Designing a minibinder against a fungal glutathione peroxidase

The target is a glutathione peroxidase from the Glomeromycetes, or possibly one domain of it.

Its sequence is: MTTFYNLEASDVKKNPFDFSDWKGKVVLLVNVASECGFTKQYTGLESLYNKYKDQGLVVAGFPCNQFGAQEPGTEEEIVNFCSSKYNVTFPLFAKIEVNGENESPVYKFLKSHHSGDIKWNFEKFLVDKNGNVVKRYASKDTPEDIETDIKNLL

The starting binder, 81 residues long, is: DVEVEEPVRMMMSVSMDDHYDLVEEVEDKPLLEFFRKVMAAKEREESREATRRRLMRIAREAPELARRLARRMMEYLRRKR

Here is the predicted structure of the unmutated complex.
Amino acid sequence: MTTFYNLEASDVKKNPFDFSDWKGKVVLLVNVASECGFTKQYTGLESLYNKYKDQGLVVAGFPCNQFGAQEPGTEEEIVNFCSSKYNVTFPLFAKIEVNGENESPVYKFLKSHHSGDIKWNFEKFLVDKNGNVVKRYASKDTPEDIETDIKNLL
Amino acid sequence: DVEVEEPVRMMMSVSMDDHYDLVEEVEDKPLLEFFRKVMAAKEREESREATRRRLMRIAREAPELARRLARRMMEYLRRKR
């Protein structure tokens, strides 16, 4: 039986990260891309993270190249882009697949709670302080649209 | 090609906002993959003619999917109004 806290992933530097480190935190997981029409959402995501990180919010970005090939770069190139253009400080992870035979176990878990393949870049999943996947958001749902739901869970 | 000209005209006329809303309703995997190619082509910020040429190429590769997508777009727009 897999729980959210039994998951792991490689961070953007290829180091293992154990999701048990997120116990007690609200986590927003986002599949991201650097060359998408929604890439500007990095600004709102960073704003949410800075506003609420001391109250227990984590924003976690998962680069993915499956939608329009809009994340072609290496992890190093992705980090440089995110930090230089959008001042991203929230955790970024190694590039993954979110659909298909080689999908990340993280996204397999998330989709088991809110079914359906990921449709495009910048979909979001919100996880409460107990590891329950409480909501899934479409690409168009902005970080500002999600803020009230985050506040209610903190 | 006449076979795909009308489907491509439909794809060109639909806004990106409407594309993002409609993609949430598509569950058929071959159609969804085709739709994603259309969305990526339109996001490239190229001229209208360059975008049309890309969409024509994409549609010629899968004319049945292009017609199916255009039909879904037309149905979506009718519900929206």

The site is made mostly of loops. Here the target offers the aromatic rings of F38, F67 and W120, along with the charged side chains of D117, K119, E123 and K140. The binder faces them with its second and third helices and the loop between.

All structures and changes in binding here come from computation, and none has been measured. Every substitution is made in the binder, and each candidate is built on the running best and compared with it. Its substitutions are dropped unless it takes that place.

1. What is the expected affinity change for A to N at position 40? A decrease. The binder's A40, in the third helix, only grazes the target's G68, Q70 and W120, and with asparagine there the binder cannot be placed reliably. The space may be too tight for a larger, polar side chain.

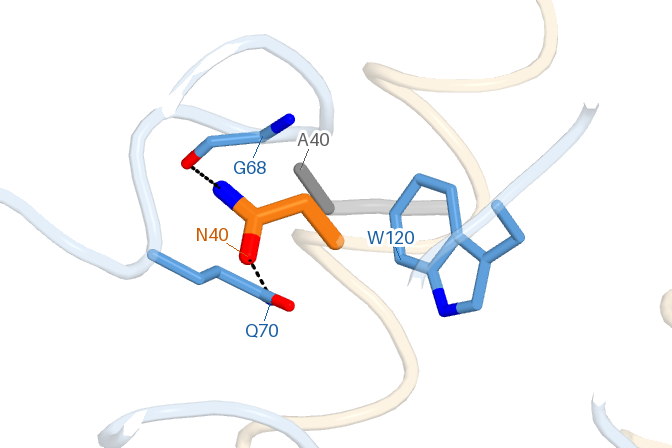
A to N at position 40, with the old side chain in gray, the new one in orange, and target residues G68, Q70 and W120 in blue. Here and below, any dashes link polar atoms that lie close in one sampled model; only those that persist from model to model count as bonds in the text.

2. Which way does predicted binding move with Y to H at position 20 and E to R at position 27? Sharply downward. Y20, in the binder's second helix, rests against the target's F38 and W120, while E27 in the loop forms a salt bridge with target K119. No convincing complex emerges. A smaller, more polar ring could be responsible, as could a positive charge facing the lysine.

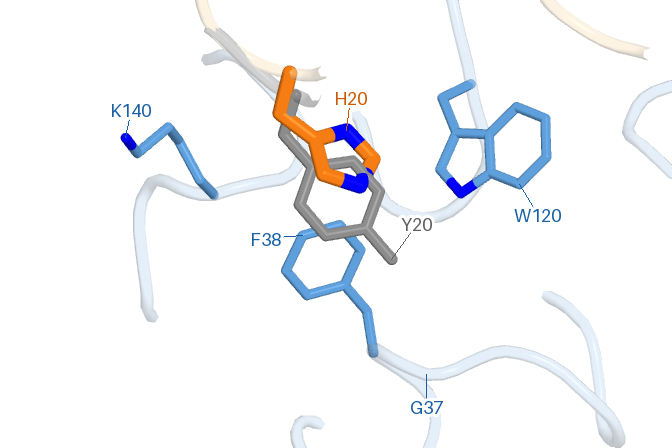
Y to H at position 20, beside target residues G37, F38, W120 and K140.

3. Would V to T at position 26 and L to I at position 32 make the binder better? Probably not; it looks far worse. Both original residues hold the target's K119, the valine by a backbone hydrogen bond and the leucine by packing. Mild as the substitutions seem, together they leave the binding arrangement uncertain.

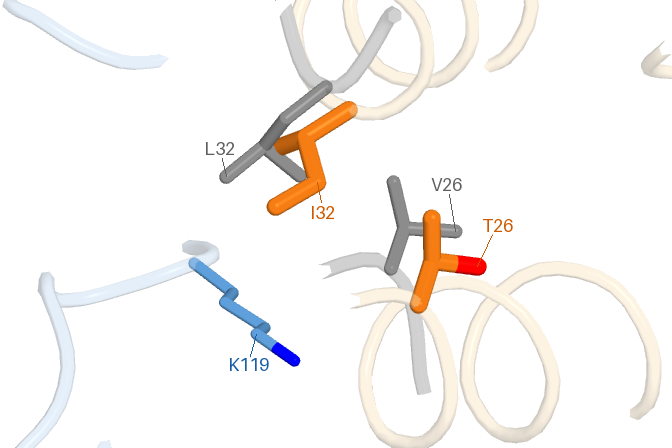
V to T at position 26 and L to I at position 32, with target K119.

4. How is affinity expected to change with L to F at position 32 and E to Q at position 43? It falls steeply. The binder's E43, in the third helix, hydrogen bonds to the target's Q70, W120 and G37 backbone. The candidate has no trustworthy fit to inspect, but a neutral amide may accept those bonds less well, and phenylalanine may crowd target K119.

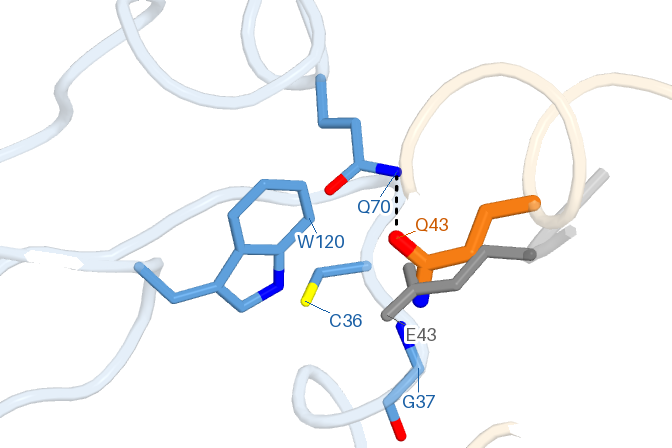
E to Q at position 43, among target residues C36, G37, Q70 and W120.

5. In which direction does R to K at position 36 take computed binding? Far downward. From the third helix, the binder's R36 lies against the target's F67, K119 and W120 and hydrogen bonds to its backbone at I118 and K119. Lysine keeps the charge yet yields no dependable complex, which suggests that shape and hydrogen bonding geometry count for more.

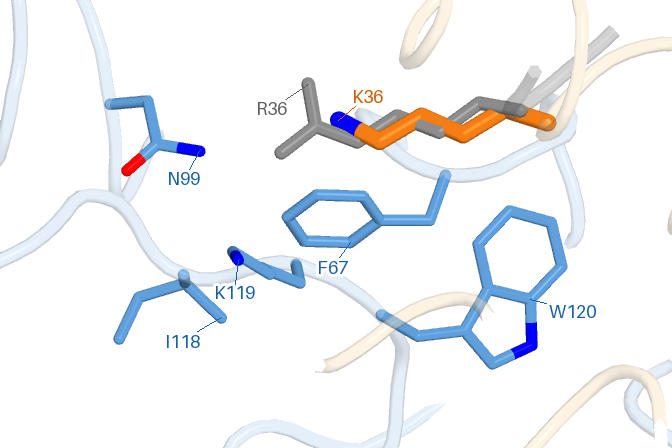
R to K at position 36, near target residues F67, I118, K119 and W120.

6. Would Y to F at position 20 and E to F at position 43 improve the binder? Probably not; the prediction is much worse, and the binder's placement is unclear. The first substitution removes a hydroxyl, and the second removes the carboxylate that bonds to the target's G37, Q70 and W120. The second seems the harsher loss, though neither is tested alone.

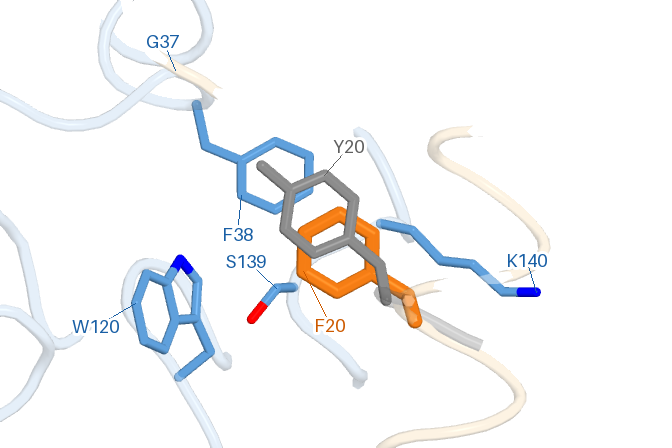
Y to F at position 20, near target residues F38, W120 and K140.

7. What affinity change should we expect from V to E at position 2 and H to M at position 19? An increase. Position 2 lies in a loop and position 19 in the second helix, and neither touches the target steadily before or after, so their contacts do not explain the result. Both substitutions enter the running best.

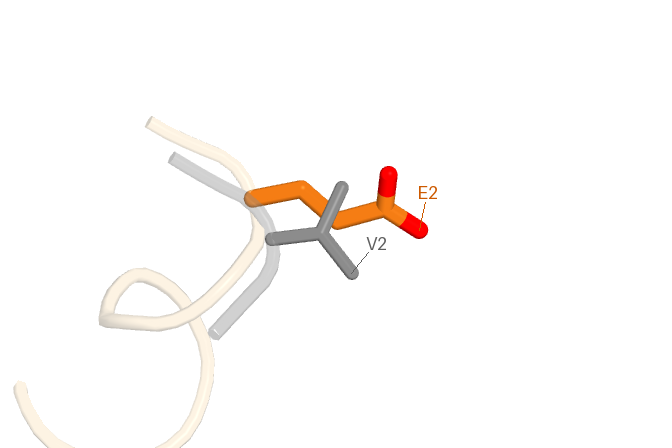
V to E at position 2, with no target residue close enough to draw.

8. Where does predicted binding go with D to G at position 21 and V to F at position 26? Downward. Glycine gives up a salt bridge to the target's K140 and may loosen the second helix. The binder's F26 keeps the backbone bond to target K119, but its V23 and E27 lose their polar links to that lysine, and its Y20 comes away from target W120.

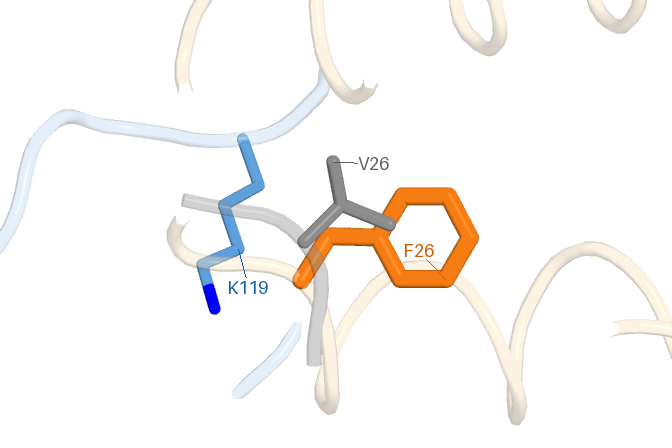
V to F at position 26, beside target K119.

9. Would E to L at position 24 and R to A at position 36 help? Probably not; the candidate looks far worse and finds no reliable seat. Leucine removes a negative charge near the target's E123, which might seem useful. Alanine, however, is too short to replace arginine's packing and hydrogen bonds, a loss that could outweigh any benefit.

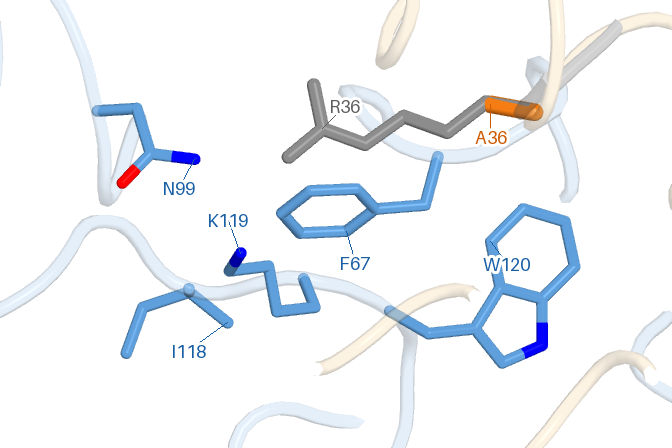
R to A at position 36, laid onto the earlier design's pose, with target residues F67, I118, K119 and W120.

10. What happens to expected affinity with Y to E at position 20 and E to D at position 24? It drops a long way. In the running best, Y20 nestles against the target's F38, W120 and K140, and E24 against its K119 and A138. The new complex is too uncertain to read, but glutamate plausibly suits the aromatic patch poorly, and aspartate shortens position 24 without removing its charge.

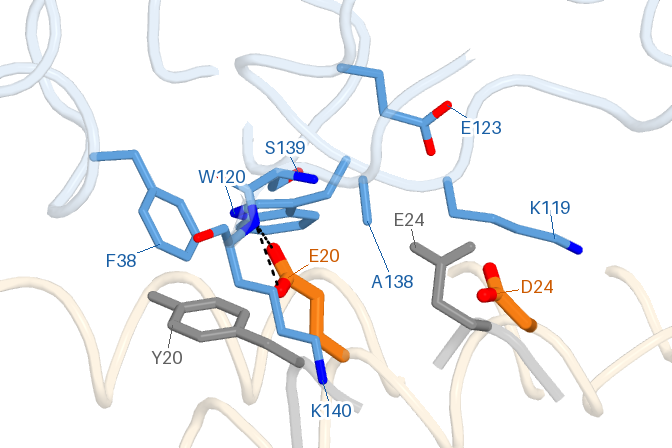
Y to E at position 20 and E to D at position 24, with target residues including F38, K119, W120 and E123.

11. Which way does modelled binding move with R to Q at position 36? Upward. Glutamine still lies against the target's F67 and W120 and bonds to its K119 backbone, although the bond to target I118 and the packing on K119 go, as does the backbone bond from binder V23. These contacts do not explain the gain, though shedding a positive charge beside the lysine may help. Q36 joins the running best.

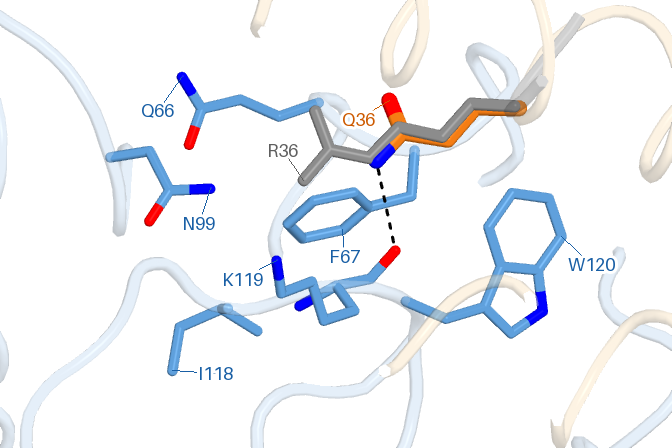
R to Q at position 36, near target residues F67, I118, K119 and W120.

12. Would L to V at position 22 and L to I at position 32 make a better binder? Probably not; it looks worse. Position 22 has no lasting contact either way, and isoleucine still touches the target's K119. Around that lysine, the binder's V23 and E24 trade packing for backbone bonds, and its E27 loses the salt bridge. Both new side chains branch near the backbone, which may unsettle their helices.

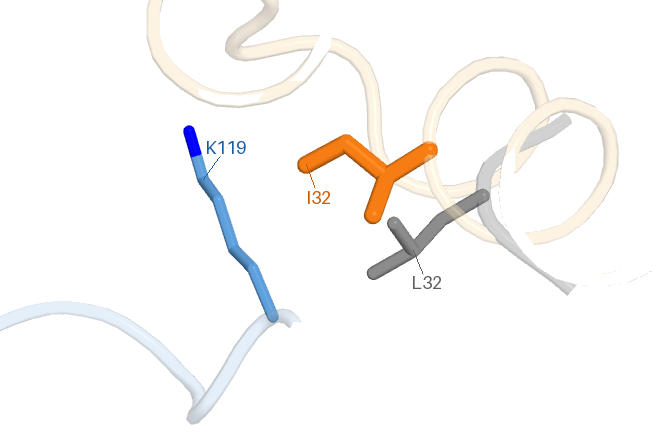
L to I at position 32, beside target K119.

13. What is the expected affinity change for E to A at position 24 and Q to F at position 36? A large decrease. Alanine scarcely reaches the target's K119, while phenylalanine meets its F67, K119 and W120 but cannot supply glutamine's hydrogen bond. The binder's V23 and E27 also lose their hold on the lysine, and its Y20 leaves target K140.

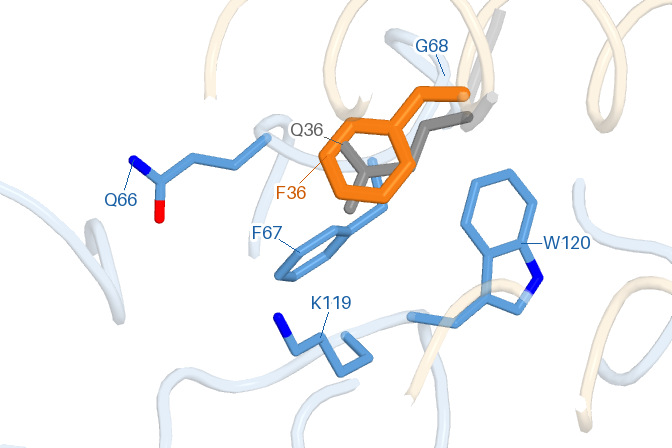
Q to F at position 36, near target residues F67, K119 and W120.

14. In which direction do E to Y at position 24 and E to D at position 46 take predicted binding? Upward. Glutamate at 24 sits close to the like charge of the target's E123. Tyrosine instead touches and hydrogen bonds to that residue, bonds to the target's S139 backbone, and keeps the packing on its K119 and A138. Loop position 46 has no steady contact before or after, so tyrosine is the likelier cause, though it is not tested alone. Both substitutions enter the running best.

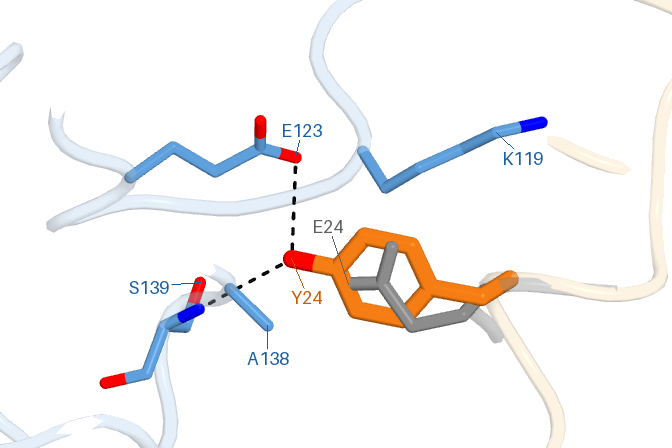
E to Y at position 24, among target residues K119, E123, A138 and S139.

15. Would V to E at position 26 and E to Q at position 27 be an improvement? Probably not; the prediction is worse. Position 26 keeps its backbone bond to the target's K119, but glutamine at 27 only brushes the lysine. Moving the negative charge one place along the loop does not recreate the salt bridge.

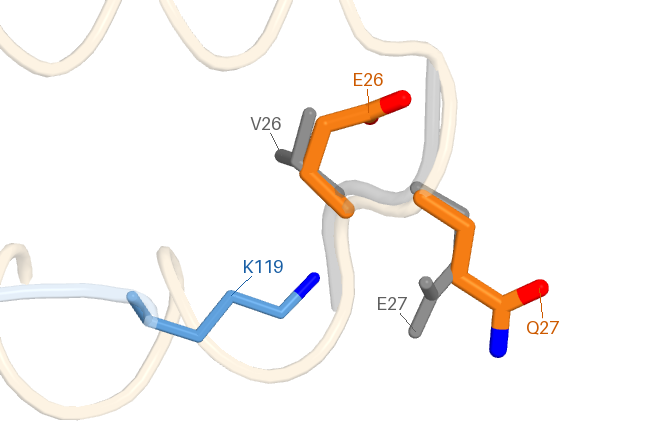
V to E at position 26 and E to Q at position 27, with target K119.

16. How does expected affinity respond to D to Y at position 17 and Y to E at position 24? It decreases. Position 17 loses its faint touch on the target's K140. Glutamate at 24 forfeits the bonds to target E123 and S139 and brings like charges together again. Although the binder's E43 gains packing on target W120, the result supports the case for tyrosine at 24.

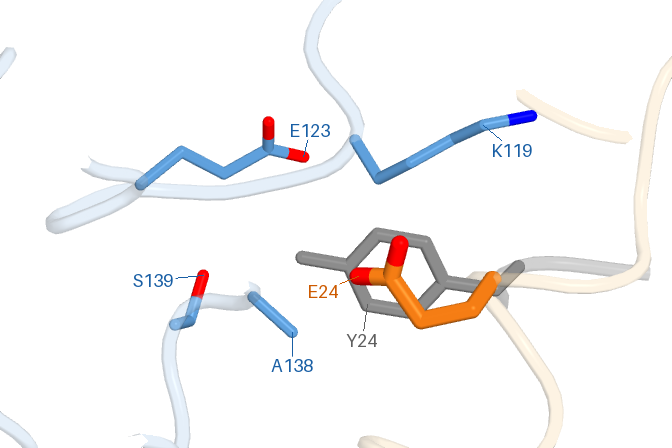
Y to E at position 24, among target residues K119, E123, A138 and S139.

17. Which way does computed binding go with V to Y at position 26 and A to L at position 40? Steeply downward. Tyrosine keeps the backbone bond to the target's K119, and leucine reaches its Q70 as well as G68. Yet the binder's Y20 parts from target W120, and its Q36 from target F67, so the added bulk may be prying the surfaces apart.

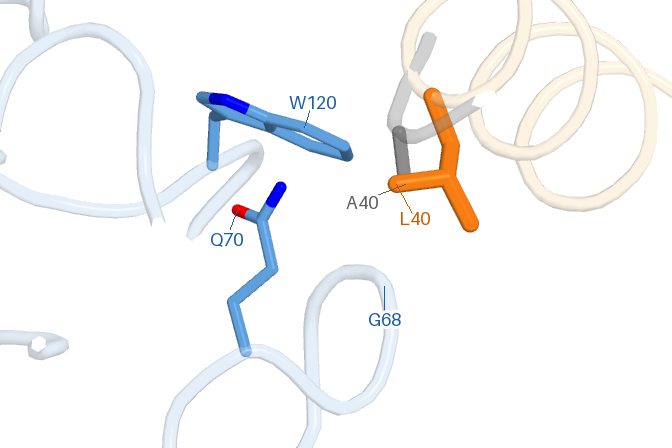
A to L at position 40, beside target residues G68, Q70 and W120.

The best design overall is candidate 14. It carries V to E at position 2, H to M at position 19, E to Y at position 24, R to Q at position 36 and E to D at position 46. It is predicted to bind far better than the start, and its interface is modelled with confidence.

Its sequence is: DEEVEEPVRMMMSVSMDDMYDLVYEVEDKPLLEFFQKVMAAKEREDSREATRRRLMRIAREAPELARRLARRMMEYLRRKR

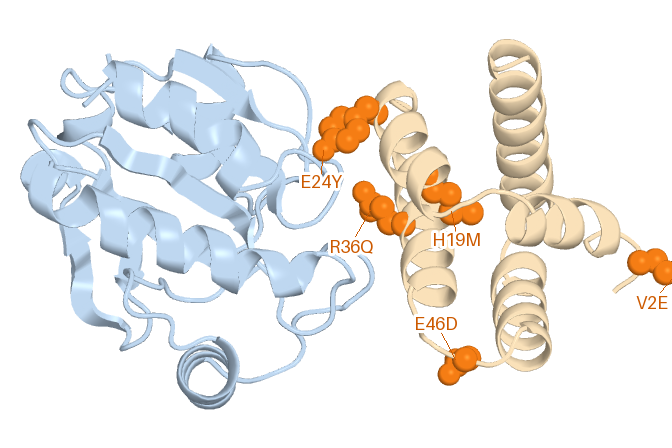
The whole final complex, with the target in pale blue, the binder in pale orange, and the side chains that differ from the start as orange spheres.

What, then, does this target want? The predictions favor a binder that surrounds the target's K119, with nonpolar side chains at positions 23 and 32, a backbone hydrogen bond from 26, and a negative charge at 27. They favor tyrosine at 20 against the target's F38 and W120, tyrosine at 24 to bond with its E123, and glutamine at 36 to combine packing with a bond to its backbone. Glutamate at 43 supplies hydrogen bonds, methionine at 39 covers target W120, and the binder's D21 and K29 pair with the target's K140 and D117.

The predictions argue against a negative charge at 24, lysine at 36, and side chains larger than alanine at 40. Replacing the binder's Y20, V26, E27, L32 or E43 also fares poorly, although that evidence comes from paired substitutions, so the share belonging to each position remains uncertain.